# Binding an aromatic patch ringed by acids: a nanobody case

How does one small protein surface satisfy two opposite demands? The site here, on a polymerase beta nucleotidyltransferase domain-containing protein, sets greasy aromatic rings beside a cluster of acids, with a lysine close by. A binder needs nonpolar side chains for the first and positive charge for the second, without crowding either. Every structure and every outcome below is computed; nothing has been measured.

Target: MELEKLPKSIQDELNIAKEIILTAGAKEIYIFGSIARGDYSDNSDIDLAIIGLEKSKFFHVYGELLEKLRHDIDVIGLDYDNEFSTELKKSGTLIRVA

Starting nanobody: QVQLVESGGSLVQPGGSLRLSCAASGRTLRKSFWGWFRQAPGKEREFVAAISPKGRSTNYADSAKGRFTLSRDNTKNTVYLQMNSLKPDDTAVYYCAALASRREVSDDEELEYWGQGTQVTVSS

Predicted starting complex, target first:
Amino acid sequence: MELEKLPKSIQDELNIAKEIILTAGAKEIYIFGSIARGDYSDNSDIDLAIIGLEKSKFFHVYGELLEKLRHDIDVIGLDYDNEFSTELKKSGTLIRVA
Amino acid sequence: QVQLVESGGSLVQPGGSLRLSCAASGRTLRKSFWGWFRQAPGKEREFVAAISPKGRSTNYADSAKGRFTLSRDNTKNTVYLQMNSLKPDDTAVYYCAALASRREVSDDEELEYWGQGTQVTVSS
Repeated sequence: MELEKLPKSIQDELNIAKEIILTAGAKEIYIFGSIARGDYSDNSDIDLAIIGLEKSKFFHVYGELLEKLRHDIDVIGLDYDNEFSTELKKSGTLIRVA
Repeated sequence: QVQLVESGGSLVQPGGSLRLSCAASGRTLRKSFWGWFRQAPGKEREFVAAISPKGRSTNYADSAKGRFTLSRDNTKNTVYLQMNSLKPDDTAVYYCAALASRREVSDDEELEYWGQGTQVTVSS
């Protein structure tokens, strides 16, 4: 999937999210869900998977995303060793964006 | 306006179990990030557990991992923290917090909500 084909609104919000998340200390950021599958619209949720963000910082990072973005956001820690992250790595579509 | 109310805090013996509840009033927070935090006397508030906005992922502080389980019931607008194998070090005031989606609240409402806290005391 080519990121530059995404609606401008989604591209702009991904750039904002990348800056917030990386500034907080994350190492890697991926998109998943409808955007990663190419099944999206201008109002699609932005589903992000993160590696390297301390769990204690997650609440503040998500709060900043909610203040700055207009799309609904789901954020998960891909390296947090839970059932969802394991299944996502195994069978999901992940596209690295940072 | 959204209000969070914790309940379930109590005095319990080491090794015991408690279930904390946090209910939101005012409106349903289906796409919200929920978290539990705690603060012991003389210590900074620390992260305990959180559930992602769609409820697909839960994360725990190392001190809680394996002993605490966070769950969410969107039909009741409530999150729960099941705490097992409690230790004296778990003694604290436990707070729930929610970060609401802008789409779930009015433009003039805050996005960040905190409960008043519920006391958990673990002692023999």

Residues are numbered sequentially along each chain shown. On the target, F58, F59 and Y62 form the aromatic patch, L66 extends it, and D45, D47, D72 and D74 supply the acids. On the binder, F33, A97 and L99 meet the patch, while K31, K54, R56 and R103 face the acids. This nanobody is the first template.

## G55A

True or false: G55A, in CDR2, strengthens binding to the target.

Prediction: false; binding is essentially unchanged. The binder's G55 has no steady contact with the target, and neither does A55. A few contacts from neighbouring F47, K54 and R56 drop out, at no evident cost. One added methyl group that touches nothing probably has little to offer. The template stays as it is.

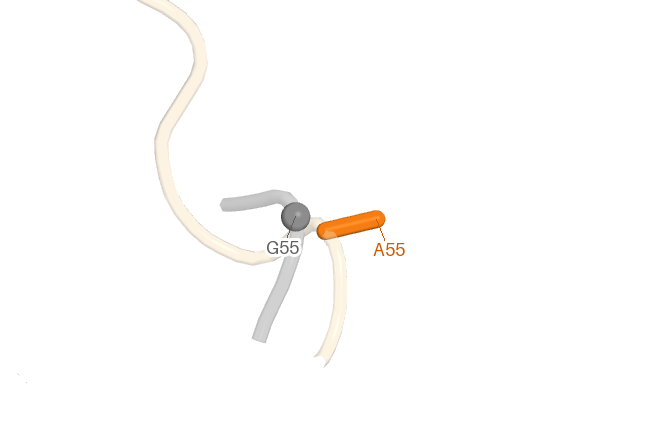
G55A in close-up, with the old side chain gray and the new one orange; target residues are drawn in blue wherever they are close enough, and here none is. The close-ups each come from a single predicted structure, whose polar contacts are dashed; a bond that most other predictions lack is treated as absent in the text.

## F33R/L111N

We need a binder at least as good as the template. Does the candidate with F33R in CDR1 and L111N in CDR3 clear that bar?

Prediction: no, it falls far short. In the template, F33 packs against the target's F58, F59 and Y62, and L111 lies against L66 and E67. The candidate's modelled pose is too uncertain to place either new side chain. Putting charge where a greasy ring met other rings is a likely part of the trouble, but the two substitutions are not separated. The template is kept.

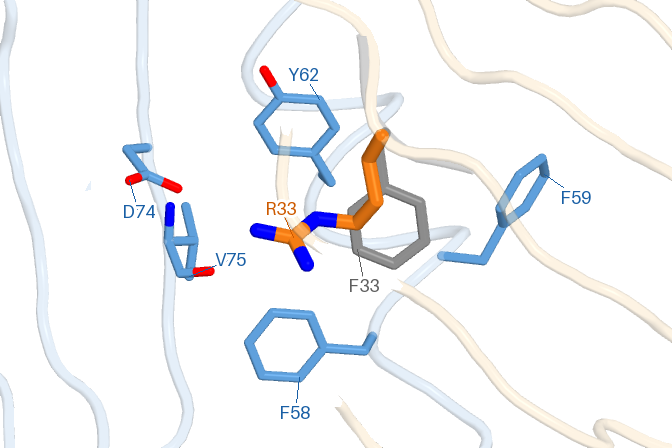
F33R laid onto the earlier design's pose, with the target's F58, F59, Y62, D74 and V75.

## K54D

Claim: the candidate with K54D, in CDR2, and the template bind the target about equally. True or false?

Prediction: true, about equally. That should surprise us. K54 forms salt bridges with the target's D45 and D47 and also packs on D45 and D74, whereas D54 has no steady contact. The binder's R56 loses its salt bridges to D47 and D74 as well. Swapping a positive charge for a negative one beside acids ought to hurt, and the contacts do not explain why it isn't predicted to. The template remains unchanged.

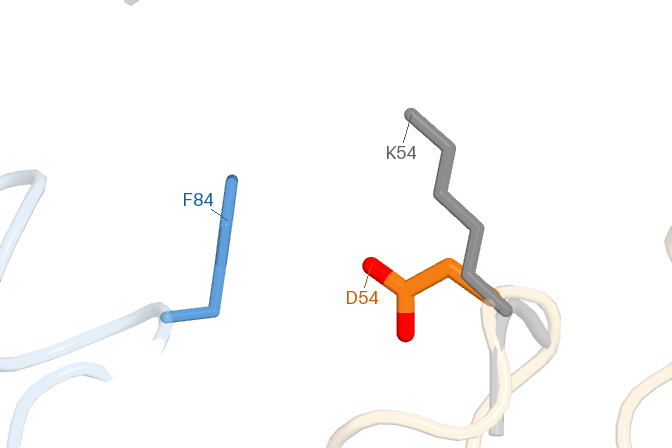
K54D, with the old binder laid onto the new pose, and the target's F84.

## N59L

Is binding to the target lower or higher after N59L, in CDR2?

Prediction: neither; it is essentially the same. N59 packs on the target's Y80; L59 keeps that contact and adds F58. Elsewhere R103 gains packing on R70, while K54 loses D45, and E112 and W114 both lose F59. Perhaps the extra nonpolar contact is offset by those losses. We carry nothing forward.

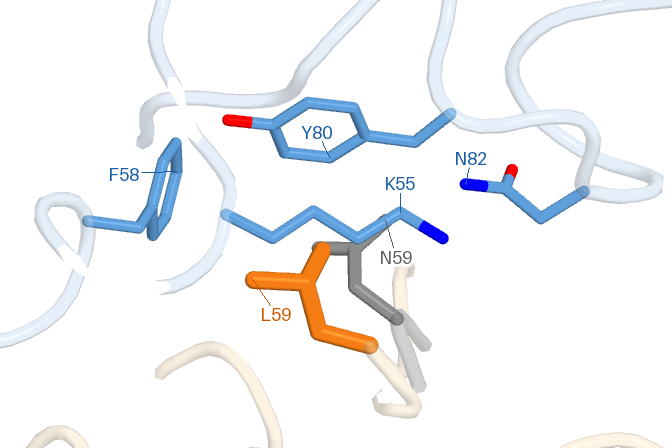
N59L beside the target's K55, F58, Y80 and N82.

## L99E/R103P

True or false: L99E/R103P, both in CDR3, strengthens binding to the target.

Prediction: false; binding gets weaker. L99 packs on the target's F59, Y62 and G63, and R103 packs on D72 and forms a salt bridge with it. No reliable pose emerges for the replacements. One substitution puts an acid against a nonpolar patch and the other removes a positive charge facing an acid, so either could plausibly contribute. This pair alone can't tell us which. The template holds.

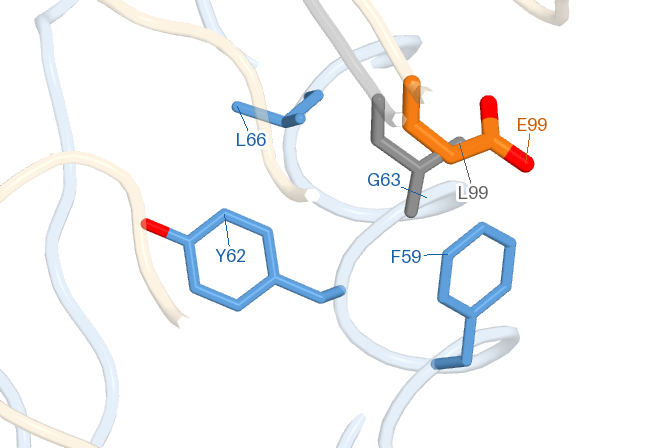
L99E with the target's F59, Y62, G63 and L66.

## A97L

We again want a binder at least as good as the template. Does A97L, in CDR3, deliver one?

Prediction: no, it falls short. A97 is a small residue packed on the target's F59. L97 is just as nonpolar, so polarity is an unlikely culprit; size is the better suspect, since leucine may not fit where alanine does. The modelled pose is too unsure to confirm that. The template is retained.

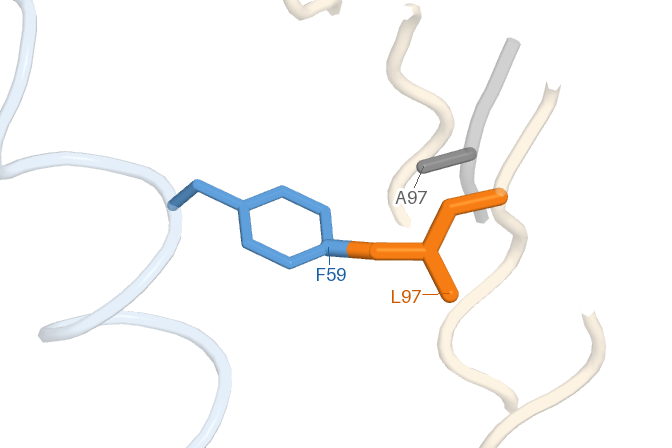
A97L and the target's F59.

## R103P

Claim: the candidate with R103P alone and the template bind the target about equally. True or false?

Prediction: false; the candidate binds worse. Now R103P is isolated from L99E, and it is enough by itself for an expected loss. R103 packs on the target's D72 and pairs with its charge. Proline has no charge to offer, which probably matters here, although the new pose is not settled. What L99E does by itself stays unknown. The template does not change.

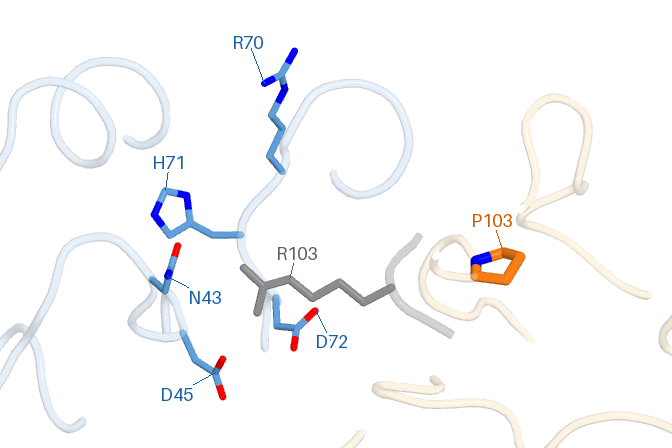
R103P laid onto the earlier design's pose, with the target's N43, D45, R70, H71 and D72.

## F33V

Is binding to the target lower or higher after F33V, in CDR1?

Prediction: higher, by a large margin. F33 packs on the target's F58, F59 and Y62; V33 gives up F58, keeps F59 and Y62, and reaches L66. Around it, S52 now packs on Y62, L99 on H60 and S101 on L66. K54 pays for this, losing its packing on D45 and D74 and its salt bridge to D47. A likely reading is that valine stays nonpolar but takes less room, letting neighbours settle against the patch. F33V is carried forward: this is the new template.

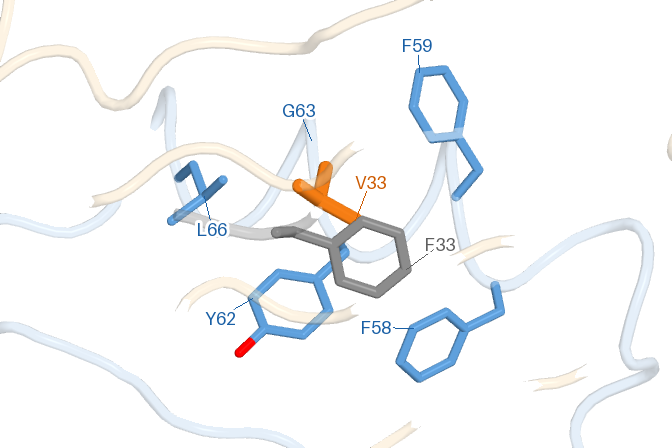
F33V with the target's F58, F59, Y62, G63 and L66.

## S52H

True or false: S52H, in CDR2, strengthens binding to the target.

Prediction: false; binding gets much weaker. S52 packs on the target's Y62, and H52 packs on both Y62 and D74. Other contacts appear too: S57 with F84, a backbone hydrogen bond from Y60 to K55, and a salt bridge from D62 to K55. S57 loses I76 and L99 loses H60. The contact list doesn't account for so large a drop; the bulkier ring may simply be a poor fit. The template is still the F33V design.

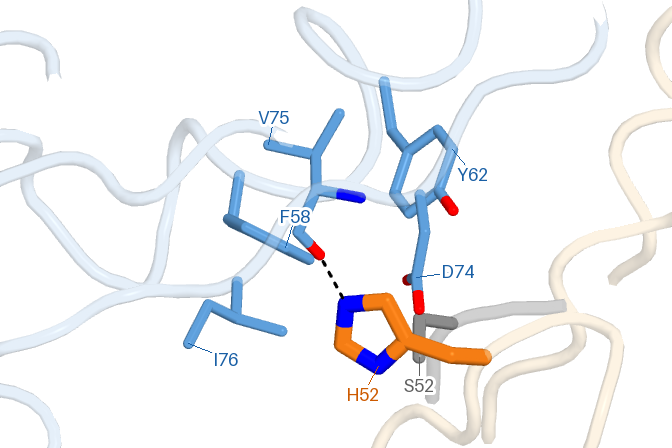
S52H with the target's F58, Y62, D74, V75 and I76.

## N59E

Is N59E, in CDR2, at least as good as the template?

Prediction: no, it falls short. N59 packs on the target's K55 and Y80. E59 keeps Y80, trades K55 for F58, and forms no salt bridge with that lysine. The binder's D62 does form one, and A50 gains packing on F59, yet binding is still expected to suffer. A charged side chain against the aromatic F58 is a plausible reason. The template carries on.

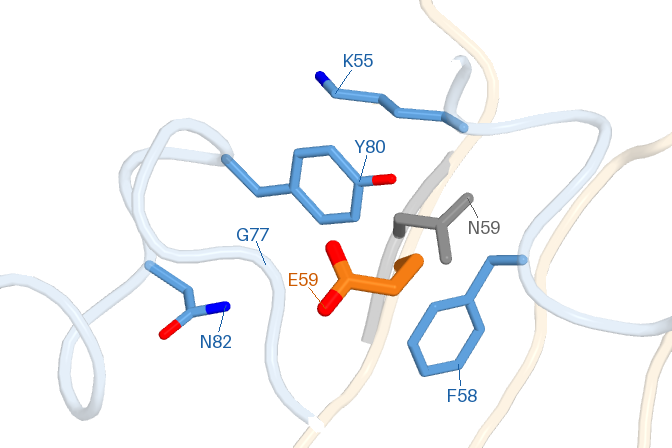
N59E with the target's K55, F58, G77, Y80 and N82.

## S52I

Claim: the candidate with S52I and the template bind the target about equally. True or false?

Prediction: false; the candidate binds worse. S52 touches only the target's Y62, while I52 packs on F58, Y62 and I76. S57 and N59 also gain hydrogen bonds to N82, and K54 gains packing on D74. But V33 loses L66, F47 loses S56 and P53 loses Y62. Isoleucine's extra bulk may be displacing those neighbours. Serine stays in the template.

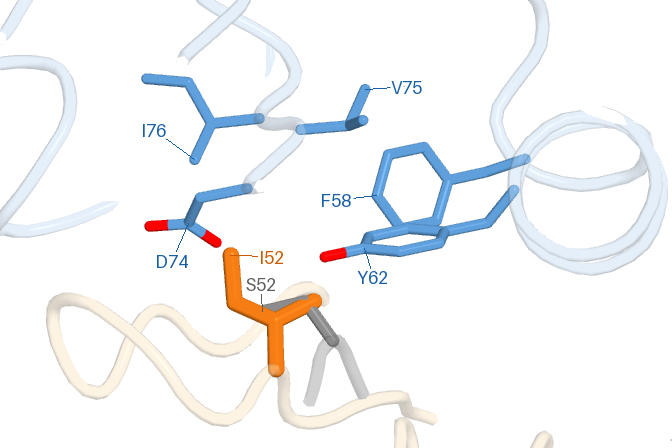
S52I with the target's F58, Y62, D74, V75 and I76.

## S52R/N59Y

Is binding to the target lower or higher after S52R/N59Y, both in CDR2?

Prediction: lower, by a large margin. On paper the gains look rich. R52 packs on the target's Y62, V75 and I76, forms a salt bridge with D74 and hydrogen-bonds to the backbone of V75. Y59 gives up K55 but packs on F58, I76 and Y80, and hydrogen-bonds to the backbone of G77. Meanwhile V33 loses L66, P53 loses Y62, and R56 loses its salt bridge to D47. Two larger side chains may crowd the site, though their shares can't be separated. The template stands.

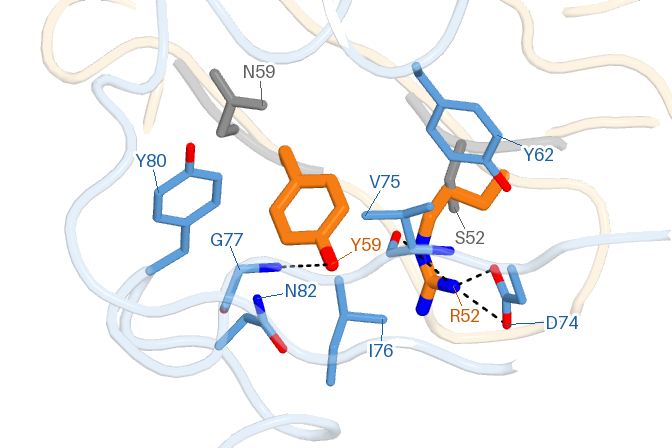
S52R and N59Y with the target's Y62, D74, V75, I76, G77, Y80 and N82.

## R56H/L111R

True or false: R56H in CDR2 with L111R in CDR3 strengthens binding to the target.

Prediction: false; binding is essentially unchanged. R56 forms salt bridges with the target's D47 and D74 and packs on F84; H56 keeps F84 and has a hydrogen bond to D74. L111 packs on E67; R111 does too, adding a salt bridge to E67 and a hydrogen bond to the backbone of G63. Charge pairing lost at one position may be repaid at the other, but the pair hides each separate effect. Neither substitution is adopted.

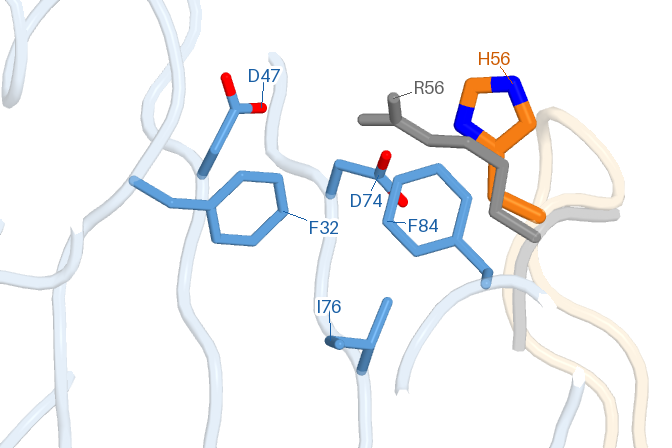
R56H with the target's F32, D47, D74, I76 and F84.

## R103K

The bar is the same: at least as good as the template. Does R103K, in CDR3, clear it?

Prediction: yes, it matches the template. R103 packs on the target's R70 and hydrogen-bonds to its backbone. K103 does both and adds a salt bridge to D72. Both side chains carry positive charge, which probably explains why they are interchangeable here. A match is no improvement, so the template keeps arginine.

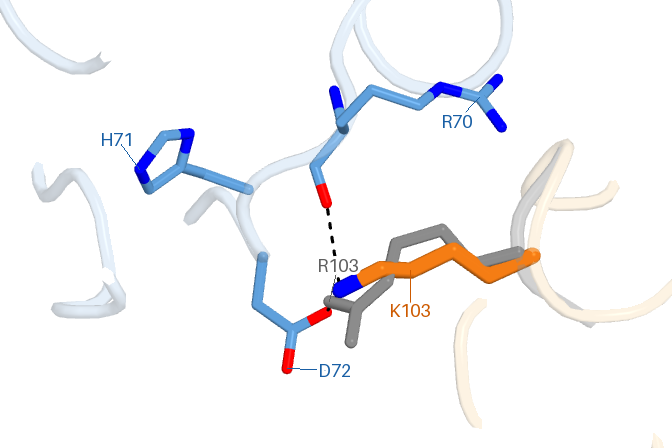
R103K with the target's R70, H71 and D72.

## S57W

Claim: the candidate with S57W, in CDR2, and the template bind the target about equally. True or false?

Prediction: false; the candidate binds worse. S57 packs only on the target's I76. W57 packs on F58, Y62, I76 and F84, and hydrogen-bonds to D74 and to the backbone of V75. Yet V33 loses L66, F47 loses S56 and S52 loses Y62. So large a side chain may win its own contacts at its neighbours' expense. The template is untouched.

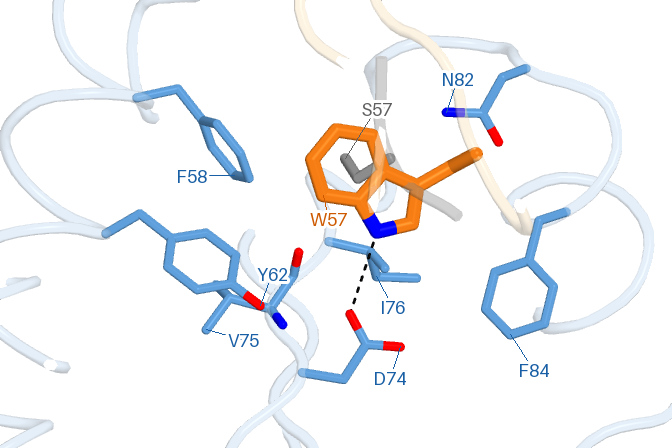
S57W with the target's F58, Y62, D74, V75, I76, N82 and F84.

## L99I/S101P

Is binding to the target lower or higher after L99I/S101P, both in CDR3?

Prediction: higher, by a clear step. I99 packs on the target's F59, H60 and G63, just as L99 does, and P101 packs on L66, just as S101 does. The one new contact is a hydrogen bond from E112 to H60. Proline is less polar than serine, which may suit L66 better, but the contacts barely distinguish old from new, and the two substitutions are not separated. Both are carried forward.

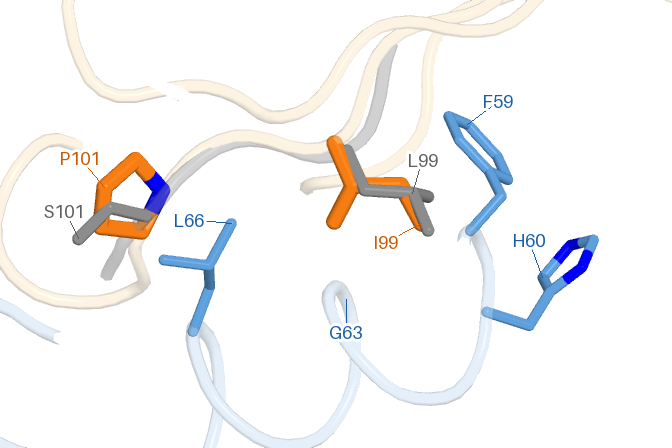
L99I and S101P with the target's F59, H60, G63 and L66.

## The best design

The best design overall is the starting nanobody with F33V/L99I/S101P, predicted to bind far better than the start.

Best design: QVQLVESGGSLVQPGGSLRLSCAASGRTLRKSVWGWFRQAPGKEREFVAAISPKGRSTNYADSAKGRFTLSRDNTKNTVYLQMNSLKPDDTAVYYCAAIAPRREVSDDEELEYWGQGTQVTVSS

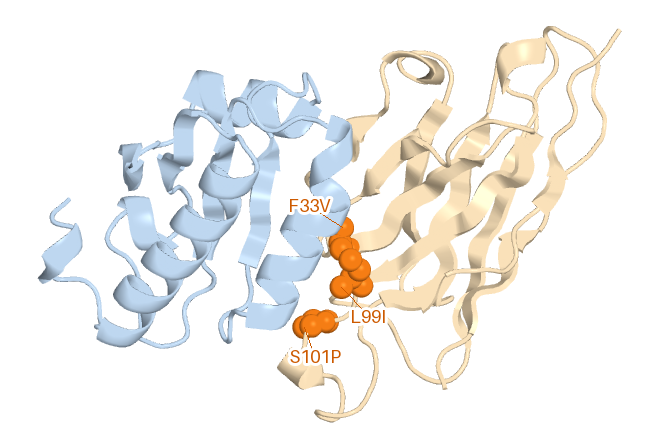
The whole complex, target pale blue and binder pale orange, with the side chains that differ from the start as orange spheres.

## What this target wants from a binder

What do the predictions favor? Against the patch of F59, Y62 and L66, they favor compact, nonpolar side chains. Valine at 33 far outranks phenylalanine, and arginine there appears only in a failing pair. Position 97 favors alanine over leucine. Position 99 suits leucine or isoleucine; glutamate is doubtful, having been tried only alongside R103P. Proline at 101 is promising, but its credit is shared with L99I.

Facing R70 and D72, position 103 favors a positive charge: lysine matches arginine, and proline loses. Near D45, D47 and D74, the binder's K54 and R56 make sensible charge pairs, yet the predictions do not show them to be essential. K54D costs nothing in the starting design, and R56H is tolerated alongside L111R.

In CDR2, small is favored. Every larger residue tried at 52 accompanies a loss, though arginine came with N59Y, and tryptophan at 57 loses too. Position 59 accepts asparagine, or leucine in the starting design, but not glutamate.

The broadest lesson is about counting. At 52 and 57, bigger side chains gain contacts of their own and are still predicted to bind worse. Before filling a gap, then, ask what the neighbours stand to lose.